Client: The target is cystatin-B: MPIVGGPGQAKEADASIQQICNKIKACAEKKAGVNFSLFKAISYKTQVVAGTNYFIKVHVGGDVYAHVRVLNLSSNGGELQLTSIKYPKILSDPIEYF

The starting binder is a nanobody: QVQLQESGGGLVQAGGSLRLSCAASGTTVSSNAMGWYRQAPGKQREWVAGIYTSGLILYADFVKGRFTISRDNAKNTVFLQMNSLKPEDTAVYYCNRFDVWTVKPLGPWGKGTQVTVSS

The two are predicted to dock like this:
Amino acid sequence: MPIVGGPGQAKEADASIQQICNKIKACAEKKAGVNFSLFKAISYKTQVVAGTNYFIKVHVGGDVYAHVRVLNLSSNGGELQLTSIKYPKILSDPIEYF
Amino acid sequence: QVQLQESGGGLVQAGGSLRLSCAASGTTVSSNAMGWYRQAPGKQREWVAGIYTSGLILYADFVKGRFTISRDNAKNTVFLQMNSLKPEDTAVYYCNRFDVWTVKPLGPWGKGTQVTVSS
């Protein structure tokens, strides 16, 4: 059964998604307890809330990935908040809503 | 109906090179994430490399710079240049479209092309 009200279909990451990743990288490292020498956005999903939730797959080196959830609370240049990270992940792991 | 035809396999000595081709019909390689998979005897099919519509490229870690994926949109063809081949690379190689999150192949499969690397 598909998740009702979940994020939209997956899209390939672009420069704007990579910029989001760059802005929250330090927070992701703190939460994961590790420094990431690679932090490359691969794909993402969005979900409309009071703002936008971004679910981003991030390549962190080798066969290791992270899934991050980032909340943008405001359409007016709102701050980005890293609200969740799941690490480590493998390339083929499905998204788990968190 | 989507059809994929792999070619370019063969018998090669360790350290040698091969270039695989994947000709597509019924779909366009420019509008899909395209990938290469391989299946060695007795093993599960495993992802090797992918090229996203944006041009983003990912390789399985075992590739370690030895393989290069590319595409030619005008020929509707995806390639896998394989260098520094090892006996462990012996497998049937397949291409497919893949889901951009899970990298699961979307199907259908072609016949594949056999790569055999002798020591």
């Amino acid at each position: 059964m598909p998740i009702v009200g979940g994020p939209g279909q997956a899209k390939e990451a672009d420069a704007s998604i990579q910029q989001i990743c760059n802005k929250i990288k330090a927070c992701a490292e703190k939460k994961a307890g590790v420094n990431f020498s690679l932090f490359k956005a691969i794909s993402y999903k969005t979900q409309v809330v009071a703002g936008t939730n971004y679910f981003i797959k991030v390549h962190v080196g080798g066969d290791v990935y992270a899934h991050v959830r980032v909340l943008n609370l405001s359409s007016n240049g709102g701050e980005l908040q890293l609200t969740s990270i799941k690490y480590p992940k493998i390339l083929s792991d499905p998204i788990e809503y968190f | 109906q989507v059809q994929l035809q792999e070619s370019g396999g063969g018998l090669v000595q360790a350290g040698g090179s091969l270039r695989l081709s994947c000709a597509a019909s019924g779909t366009t390689v420019s509008s899909n994430a395209m990938g290469w998979y391989r299946q060695a005897p007795g093993k599960q099919r495993e992802w090797v490399a992918g090229i996203y519509t944006s041009g983003l490229i990912l390789y399985a870690d075992f590739v370690k710079g030895r393989f290069t994926i590319s595409r030619d949109n005008a020929k509707n063809t995806v390639f896998l240049q394989m260098n520094s081949l090892k006996p462990e690379d012996t497998a049937v190689y397949y291409c497919n479209r893949f889901d951009v999150w899970t990298v699961k192949p979307l199907g259908p499969w072609g016949k594949g092309t056999q790569v055999t690397v002798s020591s």

Where do they meet?

Consultant: On target strands carrying K40, I42, S43, K45, K57 and H59, and the loops around E12, D63 and P94. The binder's CDR2 covers E12 and I42, while CDR3 reaches from A10 to I95. Numbering is sequential along each chain, with no antibody scheme. All structures and outcomes here are computed, so real binding may differ.

Client: Suppose we introduce S54N and L56Y. The binder's S54 has a backbone hydrogen bond with target E12, and L56 rests on I42. What happens to binding?

Consultant: Predicted binding increases, making this mutant the incumbent, the design to beat. N54 keeps the backbone bond. Y56 touches target K40 as well as I42 and hydrogen-bonds to H59. Its longer reach may help, though the swaps aren't separated.

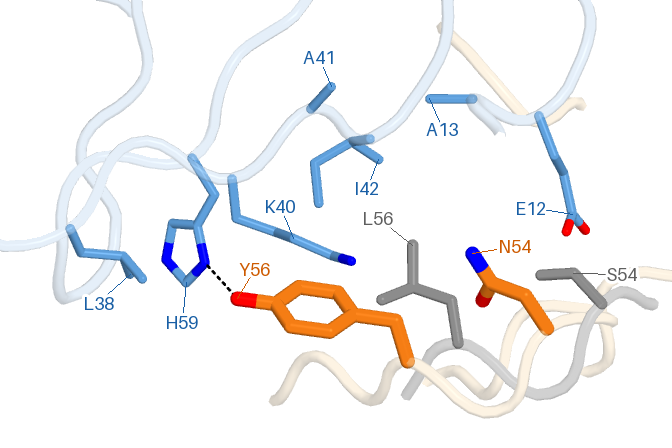
L56Y and S54N near target E12, K40, I42 and H59, with old side chains gray, new ones orange and target residues blue. Only one of the repeated predictions is pictured each time, with dashes for its possible hydrogen bonds; some don't hold up in repeat predictions, and the text doesn't count them.

Client: True or false: Y56L with V103L would boost affinity. Y56 holds those contacts, and V103 lies against target L91.

Consultant: False; predicted affinity falls sharply. L56 keeps only I42, binder L58 leaves target H59 and Y65, and L103 adds target S92. Either the thinner CDR2 contact or the larger residue at 103 could be responsible.

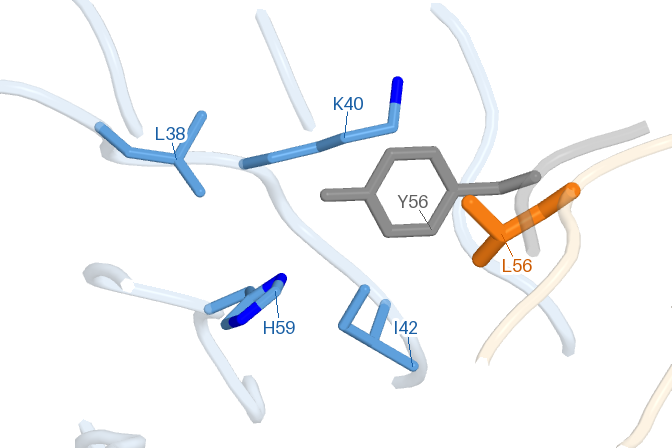
Y56L beside target K40, I42 and H59.

Client: Is Y52F, T53A, N54K and W101E together better, worse or the same? Y52 touches target E12 and I42, and T53 and N54 hydrogen-bond to E12. W101 spreads across S43, K45, K57, H67 and I95, bonding to K57 and D93.

Consultant: Better, by prediction, and all four carry forward. F52 keeps the same partners. A53 loses the side-chain bond to E12 but keeps the backbone one, and K54 adds contact with E12 and D14. E101 forms a salt bridge with target K45 and hydrogen-bonds to K57 and the I95 backbone. Matching charges at both ends of the site plausibly helps, but no single swap can take credit.

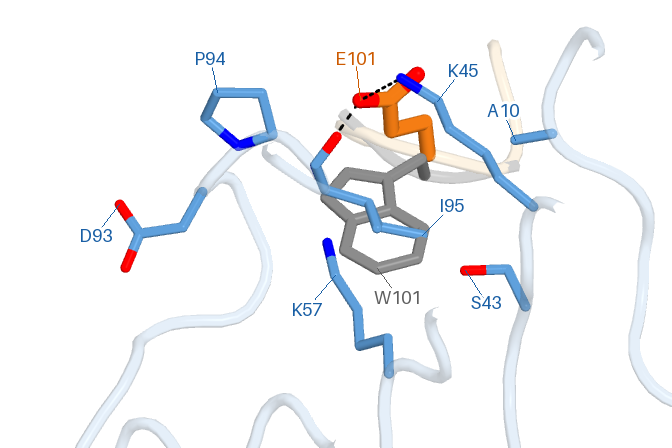
W101E among target S43, K45, K57, P94 and I95.

Client: Should T28D with P105G be avoided? Neither T28 nor P105 steadily touches the target.

Consultant: Not necessarily; the prediction is about neutral, and the incumbent stays. The new residues make no steady contact either, which probably explains it, although binder K54 no longer lies against target E12.

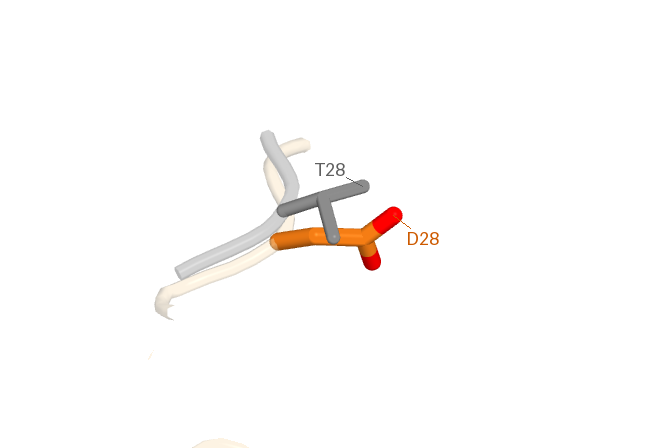
T28D, with no target residue close enough to draw.

Client: Is Y56I with E101P an improvement? Y56 contacts target K40, I42 and H59, and E101 pairs with K45.

Consultant: No, it's a large predicted step backward, and the binder finds no reliable placement. Proline has neither a charge for K45 nor a backbone NH to donate, and isoleucine cannot hydrogen-bond to H59. Either loss might contribute.

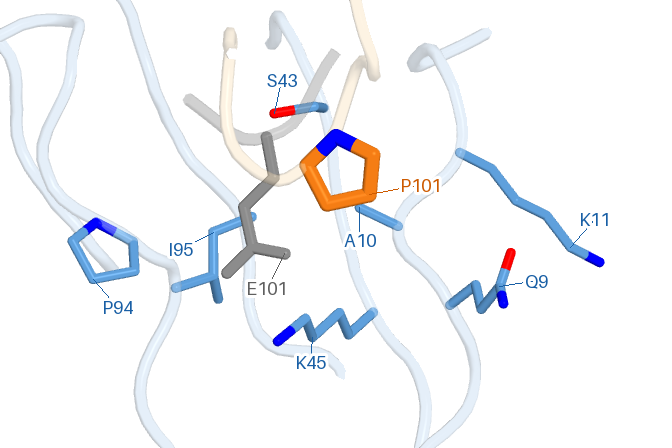
E101P overlaid on the earlier design's pose, near target S43, K45 and I95.

Client: What happens with A53P and Y59F? A53 bonds through its backbone to target E12, and Y59 just grazes D63.

Consultant: Modelled binding decreases. P53 hardly reaches E12, and F59 has no steady partner. The bonds from binder Y56 to H59 and V100 to S43 also go, although K54 gains a salt bridge with D14. Proline's missing NH is a likely cause.

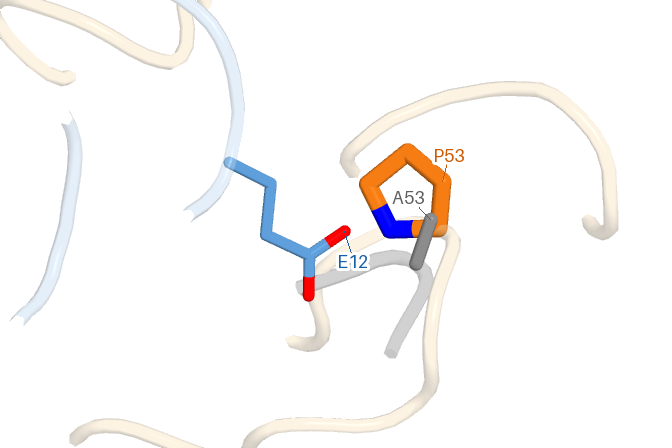
A53P beside target E12.

Client: True or false: F52R, A53I, Y56F and E101V would raise affinity. The old residues meet target E12 and I42 at 52, E12 at 53, K40, I42 and H59 at 56, and K45 at 101.

Consultant: False; computed affinity drops steeply, with no trustworthy arrangement of the pair. The mutant removes the acid facing K45 and the hydroxyl facing H59, and puts a charge by hydrophobic I42. The blame can't be divided.

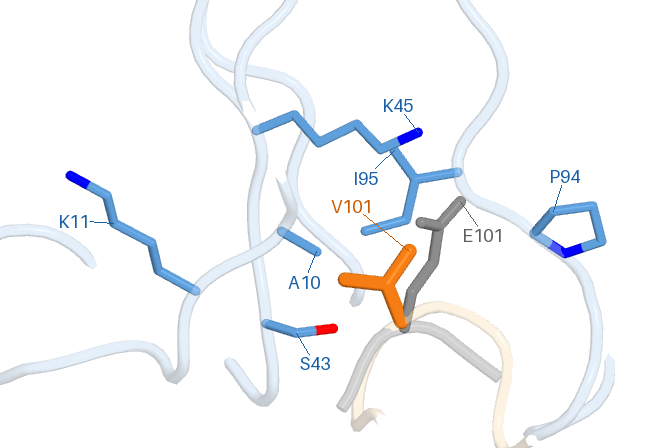
E101V overlaid on the earlier design's pose, near target A10, K45 and I95.

Client: Is Y59F with T102A better, worse or the same? Y59 brushes target D63, and T102 leans on P94.

Consultant: Much worse in the prediction, which cannot settle on a binding mode. Such modest contacts don't explain that. Y59F did less harm alongside A53P, so T102 may matter, perhaps by supporting the loop beside E101.

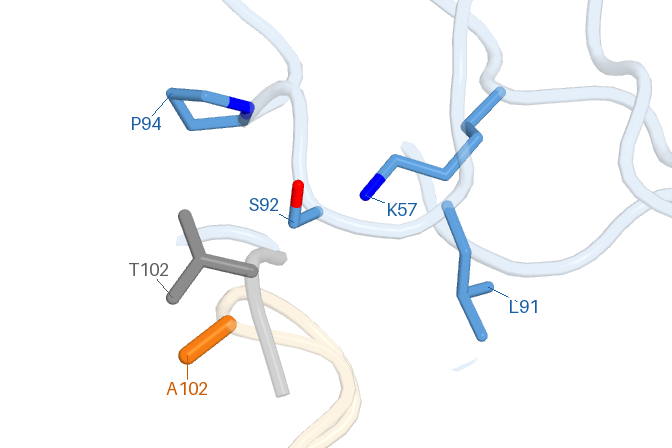
T102A near target K57, L91, S92 and P94.

Client: Should Y56L with P105G be avoided? Y56 sits on target K40 and I42 and bonds to H59, while P105 has no steady partner.

Consultant: No, it boosts predicted binding and becomes the incumbent. L56 covers K40 and I42 without the H59 bond, and binder K54 now forms a salt bridge with D14. G105 stays off the target. So tyrosine is dispensable here, and the earlier Y56L setback may reflect V103L or the different surrounding residues. The contacts don't fully explain the gain.

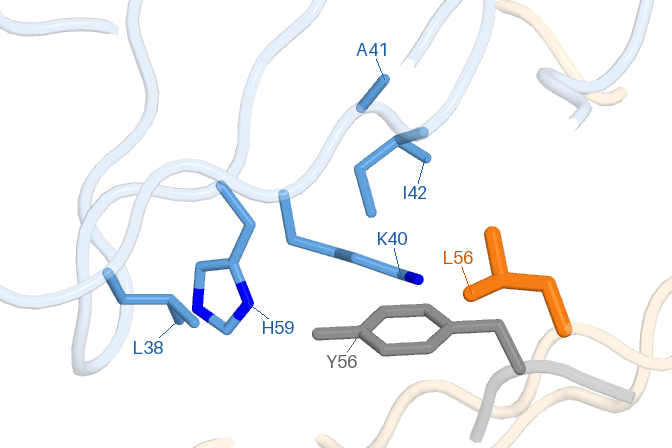
Y56L beside target K40, I42 and H59.

Client: Is K54S, L56I, E101F and G105P an improvement? K54 pairs with target D14, L56 covers K40 and I42, E101 pairs with K45, and G105 has no steady contact.

Consultant: No, it's predicted to be far weaker, with no dependable docked structure. Removing both the D14 and K45 charge partners is a plausible reason, though the other swaps may contribute.

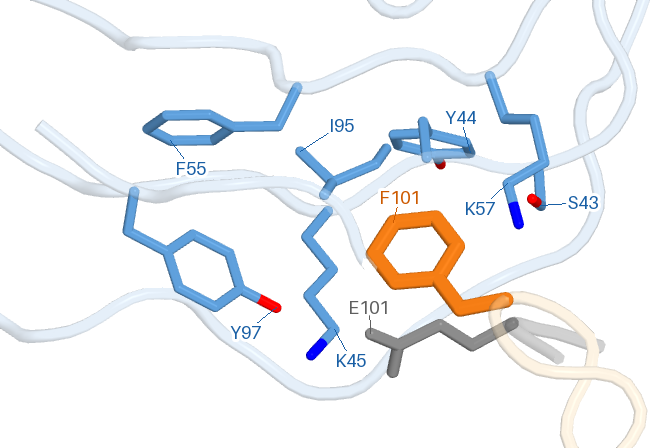
E101F near target S43, K45, K57 and I95.

Client: Suppose we introduce L56T and E101F, replacing the leucine on target K40 and I42 and the glutamate at K45. What happens?

Consultant: Expected binding decreases greatly. T56 makes no steady contact, and binder L58 loses H59 and L91. F101 touches target S43, Y44, K57 and H67 but cannot form a salt bridge. Threonine may be too short and polar for its spot, and the ring may be a poor substitute for the charge.

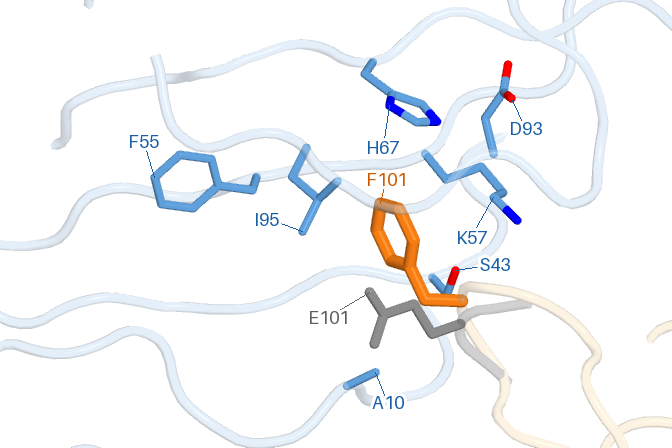
E101F among target S43, K57, H67 and I95.

Client: True or false: F52Y with A53S would boost affinity. F52 lies on target E12 and I42, and A53's backbone bonds to E12.

Consultant: False; predicted affinity stays about level, so the incumbent remains. Y52 has the same partners, and S53 adds a hydrogen bond to E12. That bond may only replace one with water, leaving the ring and backbone to do the work.

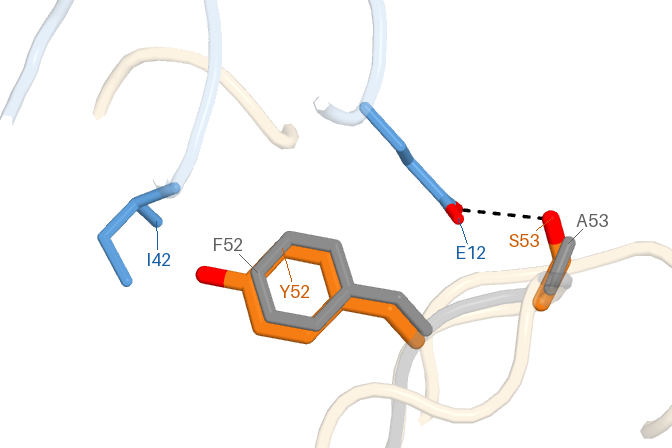
F52Y and A53S beside target E12 and I42.

Client: Is K54Y, L56H, V100F and E101D better, worse or the same? K54 pairs with target D14, L56 covers K40 and I42, V100 touches A10 and K11 and bonds to S43, and E101 pairs with K45.

Consultant: Far worse, as modelled. Y54 loses D14, H56 keeps both partners, and F100 loses the backbone bond to S43. The shorter D101 forms its salt bridge with K57 instead of K45. Keeping an acid at 101 apparently isn't enough amid these other changes.

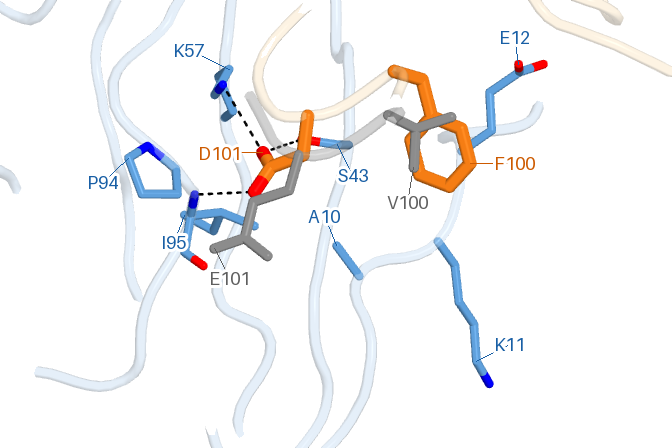
E101D and V100F near target A10, K11, S43 and K57.

Client: Should K54G with E101F be avoided? K54 and E101 form the salt bridges to target D14 and K45.

Consultant: Yes, predicted binding drops heavily. G54 keeps only the backbone bond to E12. F101 lies against K45, K57 and H67, and binder L58 again loses H59 and L91. Broad aromatic contact seems not to repay the lost charge pairs.

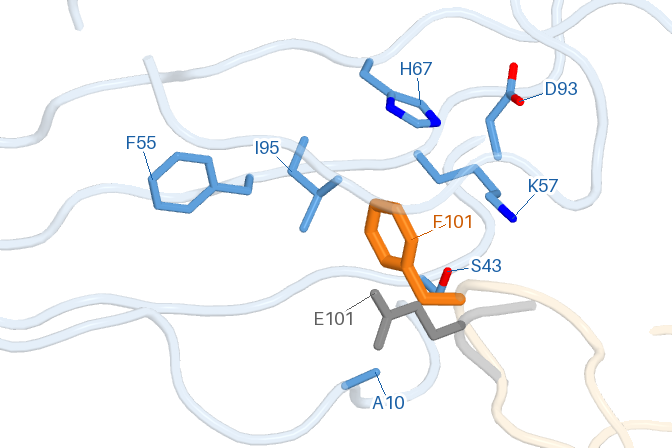
E101F among target S43, K57, H67 and I95.

Client: Is F52W with E101V an improvement? F52 rests on target E12 and I42, and E101 bonds to K45, K57 and I95.

Consultant: No, the prediction is a major step backward and leaves the binder's position uncertain. Valine offers K45 no charge, and tryptophan may be too bulky where phenylalanine and tyrosine fit.

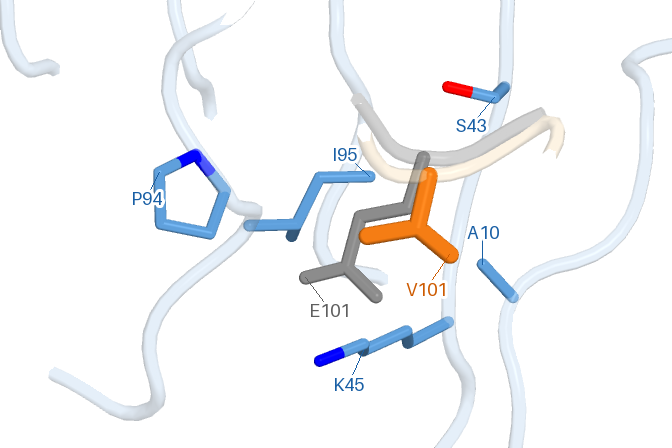
E101V overlaid on the earlier design's pose, near target S43, K45 and I95.

Client: What happens with F52S and K54N? F52 covers target E12 and I42, and K54 touches E12 and pairs with D14.

Consultant: Computed binding decreases sharply, and no convincing complex emerges. N54 was acceptable in an earlier incumbent, so losing the ring at 52 is the likelier cause, though the lost charge may add to it.

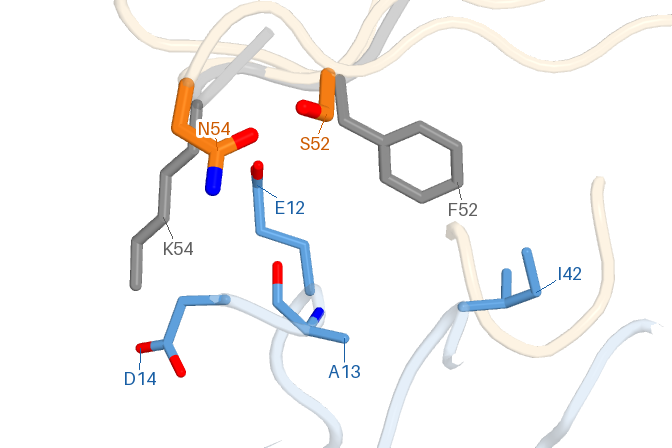
K54N and F52S overlaid on the earlier design's pose, near target E12, D14 and I42.

Client: Which design is best overall?

Consultant: The incumbent, carrying Y52F, T53A, S54K, W101E and P105G, with 56 back to leucine. It is predicted to bind far better than the start, with a confidently modelled interface.

Its sequence is: QVQLQESGGGLVQAGGSLRLSCAASGTTVSSNAMGWYRQAPGKQREWVAGIFAKGLILYADFVKGRFTISRDNAKNTVFLQMNSLKPEDTAVYYCNRFDVETVKGLGPWGKGTQVTVSS

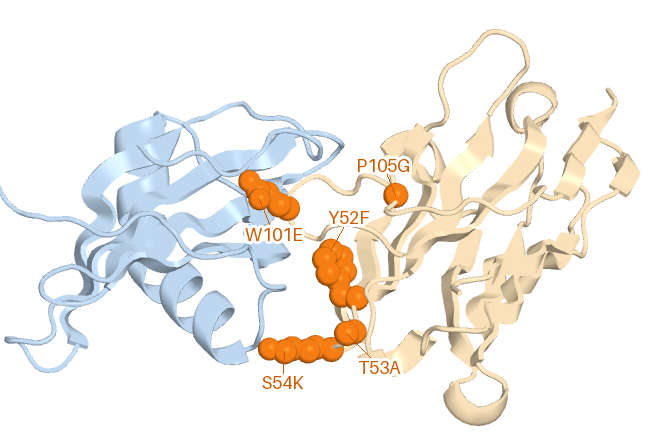
The whole final complex, with the target pale blue, the binder pale orange and side chains that differ from the start as orange spheres.

Client: What does this target want from a binder?

Consultant: The predictions favor complementary charges around a hydrophobic middle: glutamate at binder 101 for target K45, and lysine at 54 for D14. They favor phenylalanine or tyrosine at 52 over E12 and I42, and alanine or serine at 53, with its backbone free to bond to E12. Leucine at 56 covers K40 and I42, with tyrosine also workable. The best design keeps binder W47, L58 and V103 against target L91, V100 bonded to S43, and T102 on P94.

They disfavor replacing E101, even with aspartate, as well as proline at 53, serine, arginine or tryptophan at 52, and isoleucine or threonine at 56. Y59F, V100F, T102A and V103L also appear only in mutants predicted to be weaker. Every swap came with others, so these preferences are inferences from combinations.